Nanobody design against cytochrome B562

The target is cytochrome B562 from Chromobacterium: MIAPIFCFVLLHAPSARAGELKSVMKDMKAAMSGAMGSATLPEFTKQLERLRQDAQIASRLSYSGDAATYRQGMQDLQRNLEAAEREAKAGDLTAAKSALQLASRTKRRYHDLLN

The starting nanobody, numbered sequentially along its chain: QVQLVETGGGSVQAGDSLTLSCAASERDLNILMLGWYRQVPGKEREPVAALKISSGSTNYADSVEGRFTISRDNAKNTMYLRMSSLKPEDTAVYYCAAIAAGYSGDAYDYWGQGTQVTVSS

All structures and binding effects described here are computed predictions, and none is an experimental measurement.

Mutant 1. If A100V + S104T is made, the binder is predicted to bind the target about as well as the starting design. Both changes add a small branch to a CDR3 side chain. Neither design settles into a reliable position on the target, so there are no contacts to compare. The starting design stays.

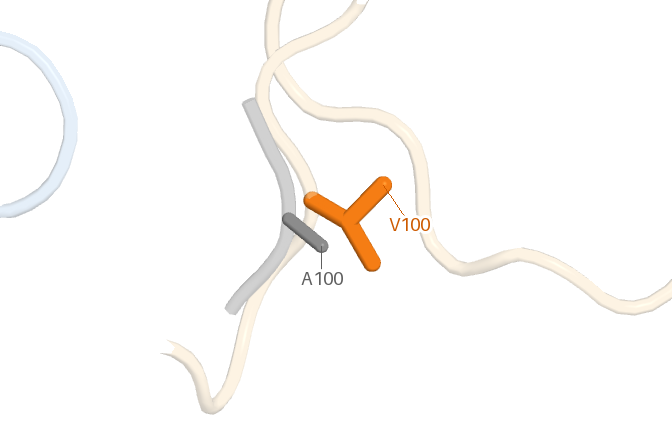
A100V, with no target residue near enough to draw; close-ups show old side chains in gray, new ones in orange and target residues in blue. Throughout, dashed lines are the polar contacts of just the one model drawn; only those that persist from model to model count as bonds in the text.

Mutant 2. The interface after Y103S + D109E is predicted to be less stable. The pair removes an aromatic ring from CDR3 and lengthens an acidic side chain. With the binding position still uncertain, contacts cannot explain the decline, and the changes are dropped.

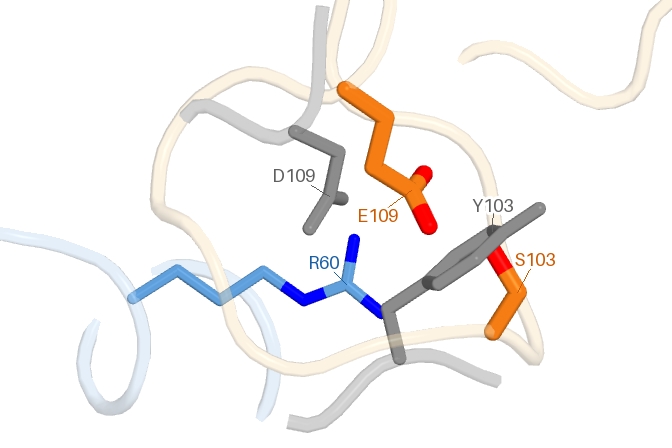
Y103S + D109E, shown with target Arg60.

Mutant 3. For D106P, the predicted effect on binding is essentially none. Proline removes a negative charge and restricts the CDR3 backbone, but the nanobody still has no well-defined placement. The starting design remains the best design so far.

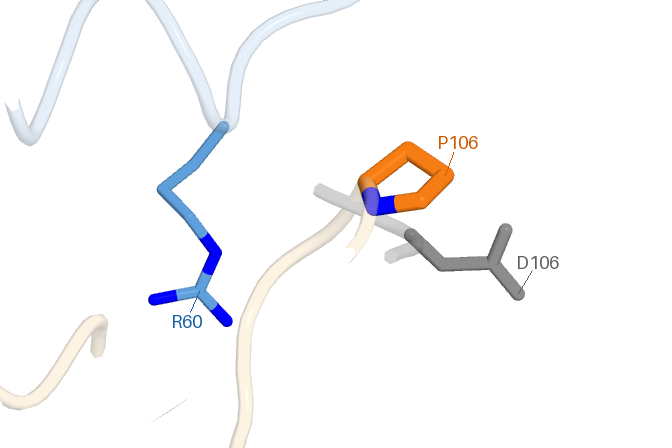
D106P, shown with target Arg60.

Mutant 4. If I99V + G105E is made, the binder is expected to bind worse. One CDR3 side chain shrinks, and a flexible glycine becomes an acid. The modelled complex is too uncertain to show which matters, and neither change is kept.

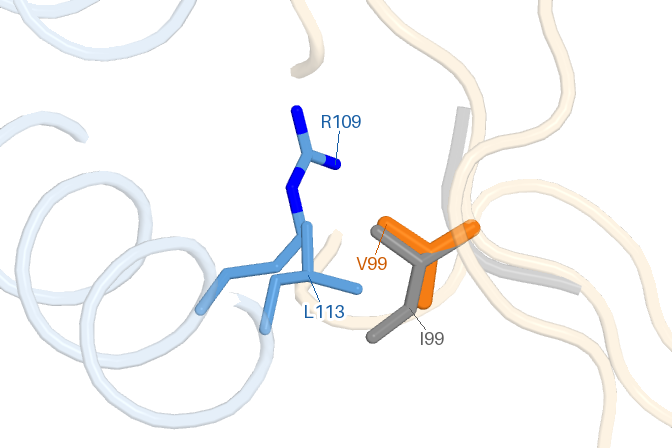
I99V, shown with target Arg109 and Leu113.

Mutant 5. The interface after K52L + I53W + S104T is predicted to be more stable, and the nanobody now takes a definite position. In CDR2, Leu52 rests against Val24 and Asp27 on a target helix, while Trp53 makes no consistent contact. Thr104 in CDR3 only grazes target Arg60. Leucine plausibly suits the nonpolar Val24 better than a charged lysine does, although the three changes cannot be separated. All are carried forward.

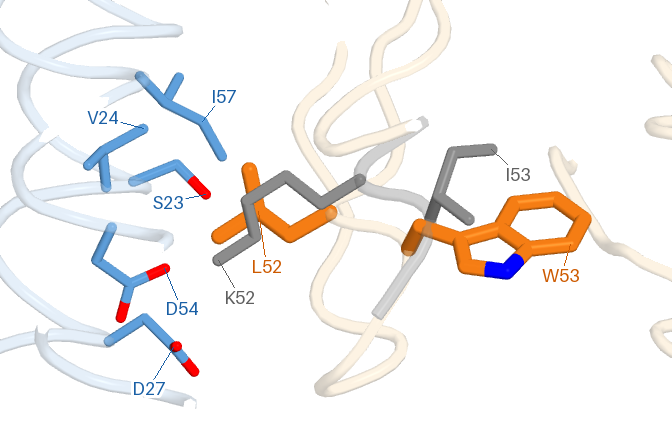
K52L + I53W, shown with target Ser23, Val24, Asp27, Asp54 and Ile57.

Mutant 6. With D28N + Y103S, predicted binding stays about level. Binder residue 28 in CDR1 has no lasting target contact as either aspartate or asparagine. Tyr103 hydrogen-bonds to target Arg60 through its backbone, whereas Ser103 only brushes that residue. The even result suggests that the tyrosine ring contributes little. Mutant 5 remains the best design so far.

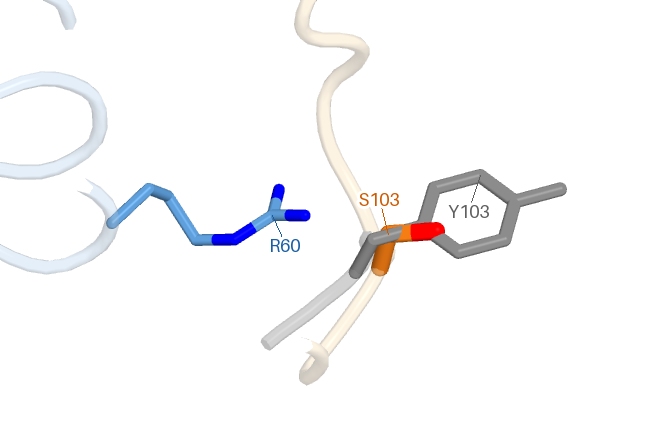
Y103S, shown with target Arg60.

Mutant 7. If I99P + Y108W is made, the binder is predicted to bind far worse, and its placement becomes unreliable. Beforehand, Ile99 lies against target Arg60 and Tyr108 hydrogen-bonds to target Glu20. Proline may distort the start of CDR3, and tryptophan is bulkier and lacks the tyrosine hydroxyl. Either could undo the fit, and both are discarded.

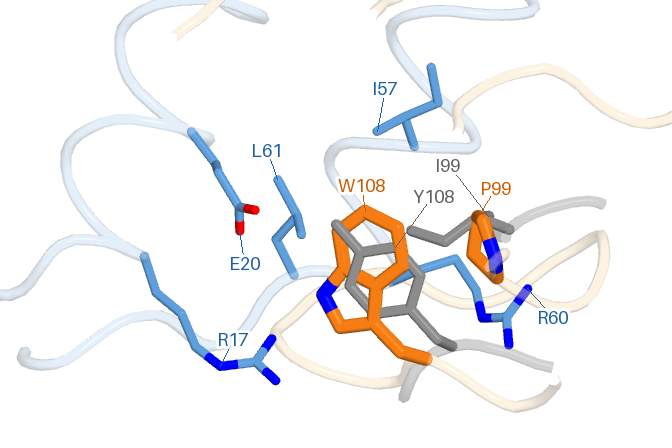
I99P + Y108W, shown with target Arg17, Glu20, Ile57, Arg60 and Leu61.

Mutant 8. The interface after S54L + Y103G is modelled as more stable. Ser54 in CDR2 gives up a hydrogen bond to target Gln53, and Leu54 instead lies across Glu49, Arg50 and Gln53. These helix residues have polar tips, but their carbon stems offer a surface that leucine can cover. Gly103 keeps the backbone hydrogen bond to target Arg60. The wider packing is a likely source of the gain, though glycine may also help the loop. Both changes are kept.

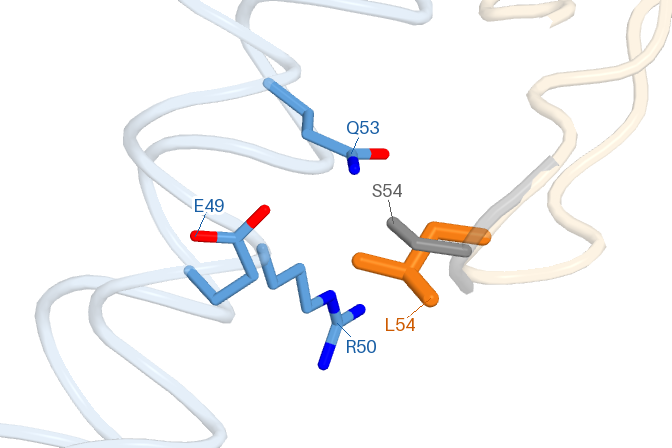
S54L, shown with target Glu49, Arg50 and Gln53.

Mutant 9. G105A moves predicted binding in neither direction. Binder residue 105 hydrogen-bonds to target Arg60 through its backbone as either glycine or alanine. The added methyl group appears to fit without contributing anything, so Gly105 stays.

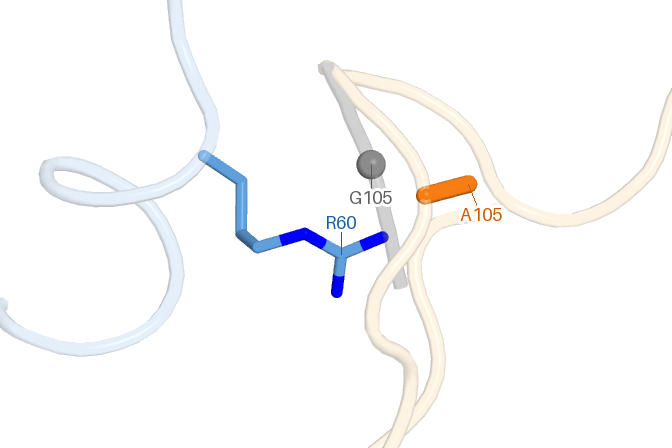
G105A, shown with target Arg60.

Mutant 10. If L32S + L52M + N59D is made, the binder is expected to bind far worse, with no dependable position on the target. All three original residues touch the target: Leu32 at Gln53, Gln56 and Ile57, Leu52 at Val24 and Asp27, and Asn59 at Gly19 and Ser23. Serine removes most of a hydrophobic side chain, methionine alters the shape of another, and aspartate adds charge near a helix that already carries acids. The damage cannot be assigned among them, and none is kept.

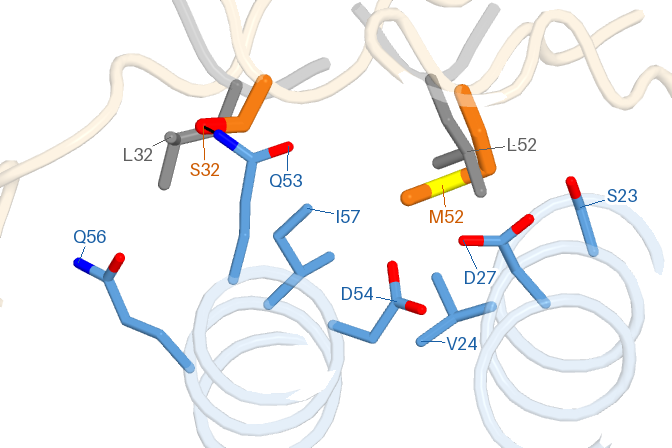
L32S + L52M, shown with target Val24, Asp27, Gln53, Gln56 and Ile57 among the nearby residues.

Mutant 11. The interface after L32E + D106N + Y108F is predicted to be less stable. Glu32 still meets target Gln53 and Ile57 but loses Gln56, and it puts a charge beside a hydrophobic side chain. Phe108, lacking the hydroxyl, trades the hydrogen bond to target Glu20 for a faint contact. Residue 106 stays peripheral as asparagine. Binder Leu54 gains a backbone hydrogen bond to Gln53, which apparently does not offset the losses. Mutant 8 remains the best design so far.

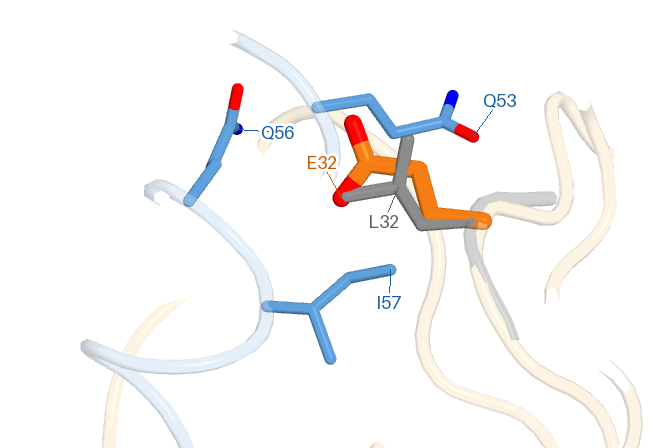
L32E, shown with target Gln53, Gln56 and Ile57.

Mutant 12. For D106P + A107G, predicted binding goes up. Asp106 skims target Arg60 and Ser62, and Pro106 skims only Arg60. Gly107 keeps the backbone hydrogen bonds that Ala107 makes with Arg60, including the pairing of the two main chains. No new contact explains the gain. Proline followed by glycine often favors a turn, so the pair may help CDR3 hold its bound shape. D106P alone makes no difference in mutant 3, but that design lacks a settled position. Both changes are carried forward.

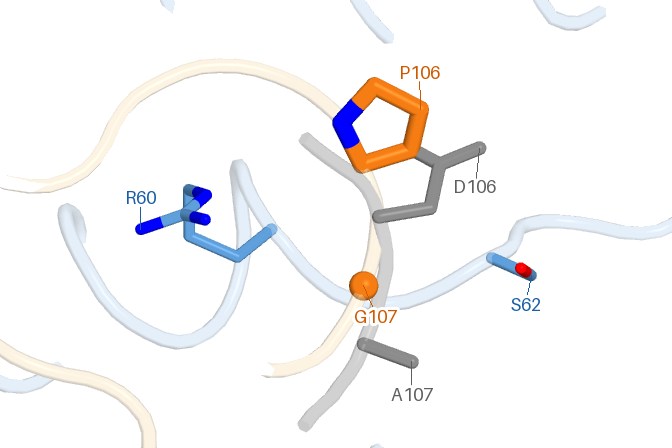
D106P + A107G, shown with target Arg60 and Ser62.

Mutant 13. If N30F + L34M is made, the binder is predicted to bind better. Asn30 in CDR1 has no regular contact with the target, whereas the Phe30 ring leans on target Gln53. Residue 34 stays out of the interface as leucine or methionine, so any effect there is probably through the nanobody's own packing. The ring is the visible difference, but it is not tested alone. This becomes the best design so far.

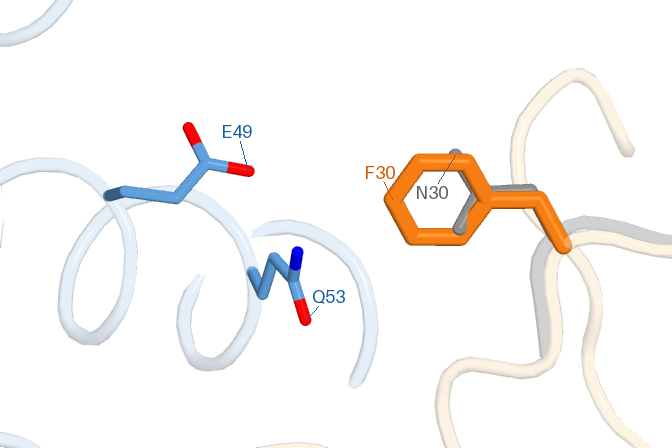
N30F, shown with target Glu49 and Gln53.

Mutant 14. The interface after L52F + G105L is predicted to be far less stable. Phe52 reaches target Ser23 and Ile57 as well as Val24 and Asp27, and Leu105 keeps its backbone bond to Arg60, but the nanobody shifts. Binder Tyr37 gains packing against Glu20, while Phe30 leaves Gln53, Met33 leaves Glu20 and Thr104 loses its backbone bond to Arg60. One or both larger side chains probably force the shift, so a residue can touch more of the target while the whole fit worsens. Neither change is kept.

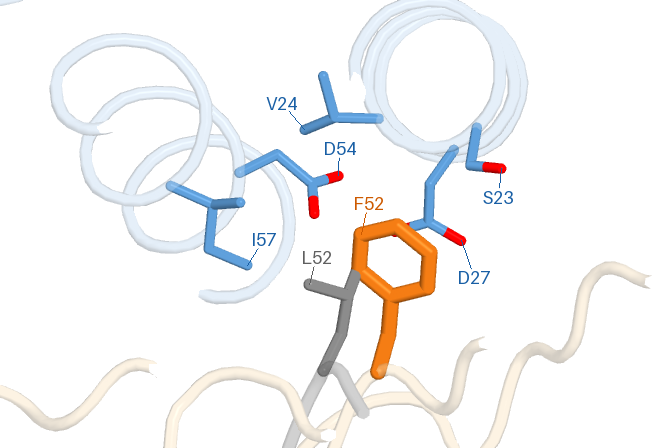
L52F, shown with target Ser23, Val24, Asp27, Asp54 and Ile57.

Mutant 15. With F30W + G107Y + Y108D, predicted binding falls steeply, and the nanobody can no longer be placed reliably. The changes disturb Phe30 against target Gln53, the Gly107 backbone bonded to Arg60, and Tyr108 bonded to Glu20. An aspartate at 108 would be expected to repel Glu20, and tyrosine may crowd a turn that accepts alanine or glycine. The larger ring at 30 could also contribute. All three are dropped.

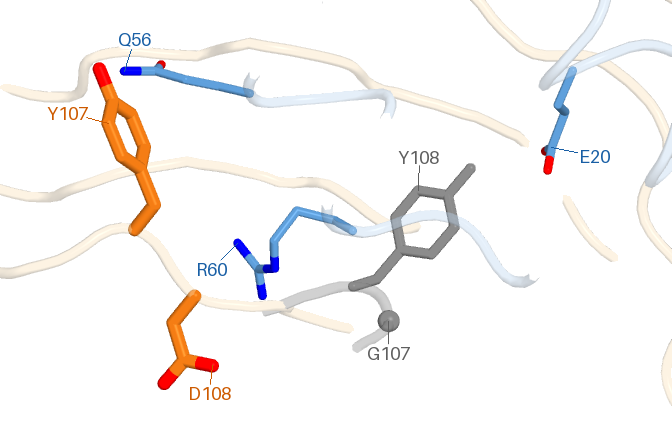
G107Y + Y108D, shown with target Glu20, Gln56 and Arg60.

Mutant 16. If S57R is made, the binder is expected to bind better. Ser57 in CDR2 hydrogen-bonds to target Asp27. Arg57 forms a salt bridge with that residue and stretches along Ser23, Lys26 and Asp27 on the helix surface. It also comes near the like charge of target Arg50, a cost that the charge pairing and packing seem to outweigh. The gain belongs to this single change, which is carried forward.

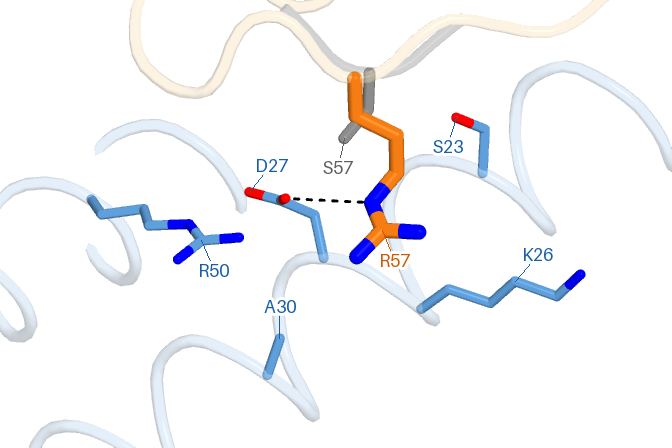
S57R, shown with target Ser23, Lys26, Asp27, Ala30 and Arg50.

Mutant 17. The interface after M33F + L54D + N59L is modelled as less stable. Phe33 contacts target Glu20 and Ile57 just as Met33 does, and Leu59 adds Glu20 to the contact Asn59 has with Ser23. Asp54, however, loses target Glu49 and only grazes Arg50 and Gln53, while binder Arg57 slips off Ser23. The short, charged aspartate is a likely cause, since it covers little surface and may repel Glu49, but it is not isolated. Mutant 16 stays the best design so far.

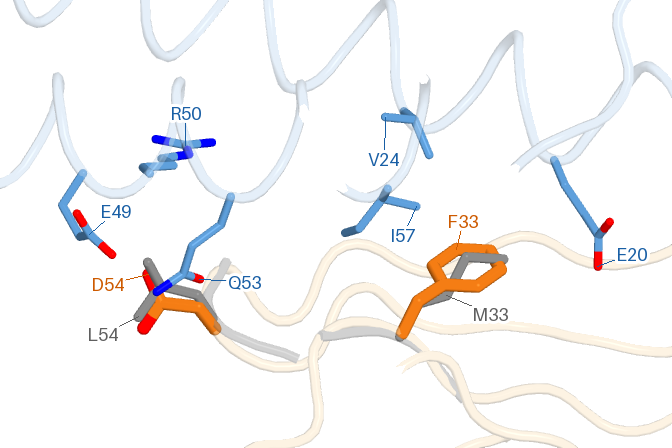
M33F + L54D, shown with target Glu20, Val24, Glu49, Arg50, Gln53 and Ile57.

Mutant 18. G103Q has no clear effect on predicted binding. Gln103 makes the same backbone hydrogen bond to target Arg60 as Gly103. Together with the tyrosine and serine results, this suggests that the side chain here matters little. Gly103 is retained.

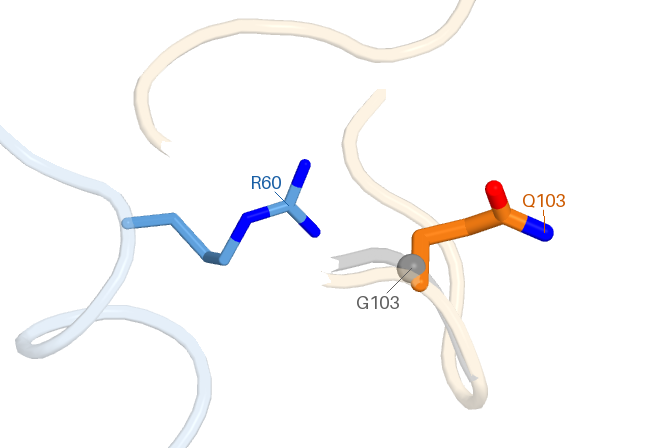
G103Q, shown with target Arg60.

Mutant 19. If R57L + T104A is made, the binder is predicted to bind worse. Leu57 still lies against target Ser23 and Asp27 but loses Lys26 and the salt bridge. Ala104 keeps its backbone bond to target Arg60, although neighboring Gly103 loses its own. The result fits a preference for positive charge opposite Asp27, but a loosened CDR3 may share the blame. Neither change is kept.

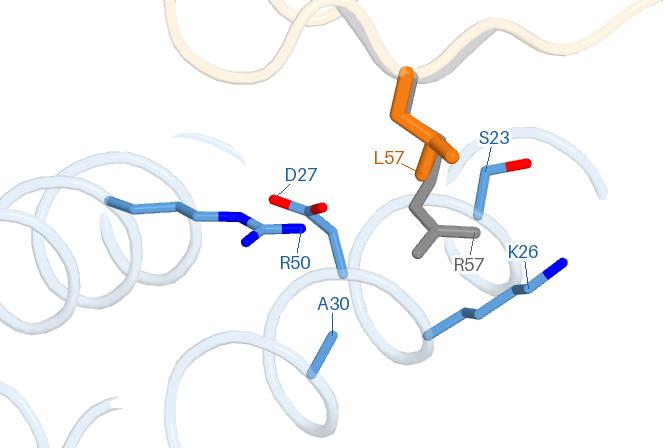
R57L, shown with target Ser23, Lys26, Asp27, Ala30 and Arg50.

The best design overall is mutant 16, which carries N30F + L34M + K52L + I53W + S54L + S57R + Y103G + S104T + D106P + A107G. It is predicted to bind far better than the starting design, and its interface is modelled with confidence.

Its sequence: QVQLVETGGGSVQAGDSLTLSCAASERDLFILMMGWYRQVPGKEREPVAALLWLSGRTNYADSVEGRFTISRDNAKNTMYLRMSSLKPEDTAVYYCAAIAAGGTGPGYDYWGQGTQVTVSS

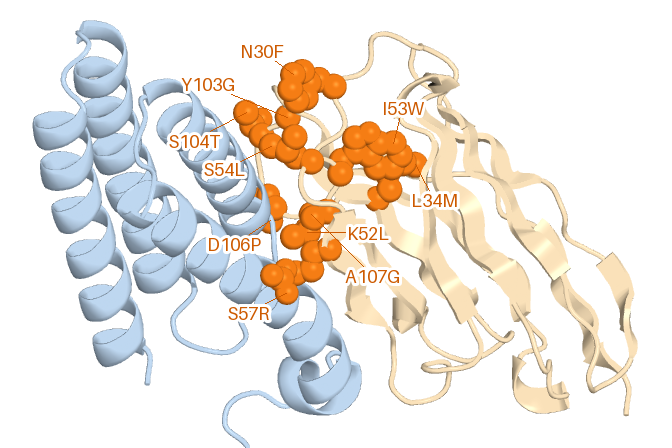
The final complex, with the target in pale blue, the binder in pale orange and side chains that differ from the start as orange spheres.

The predictions favor a binder that covers the target's helical face with medium-sized hydrophobic side chains: Leu32 and Met33 at target Ile57, Leu52 at Val24 and Asp27, and Leu54 across Glu49, Arg50 and Gln53. Phe30 arrives with a gain but is not among the final contacts, so its role is less certain. The target's acids favor polar partners. Asp27 takes a salt bridge from Arg57 and a hydrogen bond from Ser55, while Glu20 takes hydrogen bonds from Tyr37 and Tyr108.

Target Arg60 is the focus of CDR3. The predictions favor a loop that offers it backbone hydrogen bonds from residues 103, 104, 105 and 107, with Ile99 alongside and Asp109 forming a salt bridge. Position 103 tolerates varied side chains, 105 accepts glycine or alanine, and Pro106 with Gly107 appears to suit the turn.

The predictions argue against polar or acidic replacements for Leu32 and Leu54, replacing Leu52, Arg57 or Tyr108, proline at 99, and bulky residues at 105 or 107. Each of these warnings comes from mutants with several changes, so the individual causes remain inferred.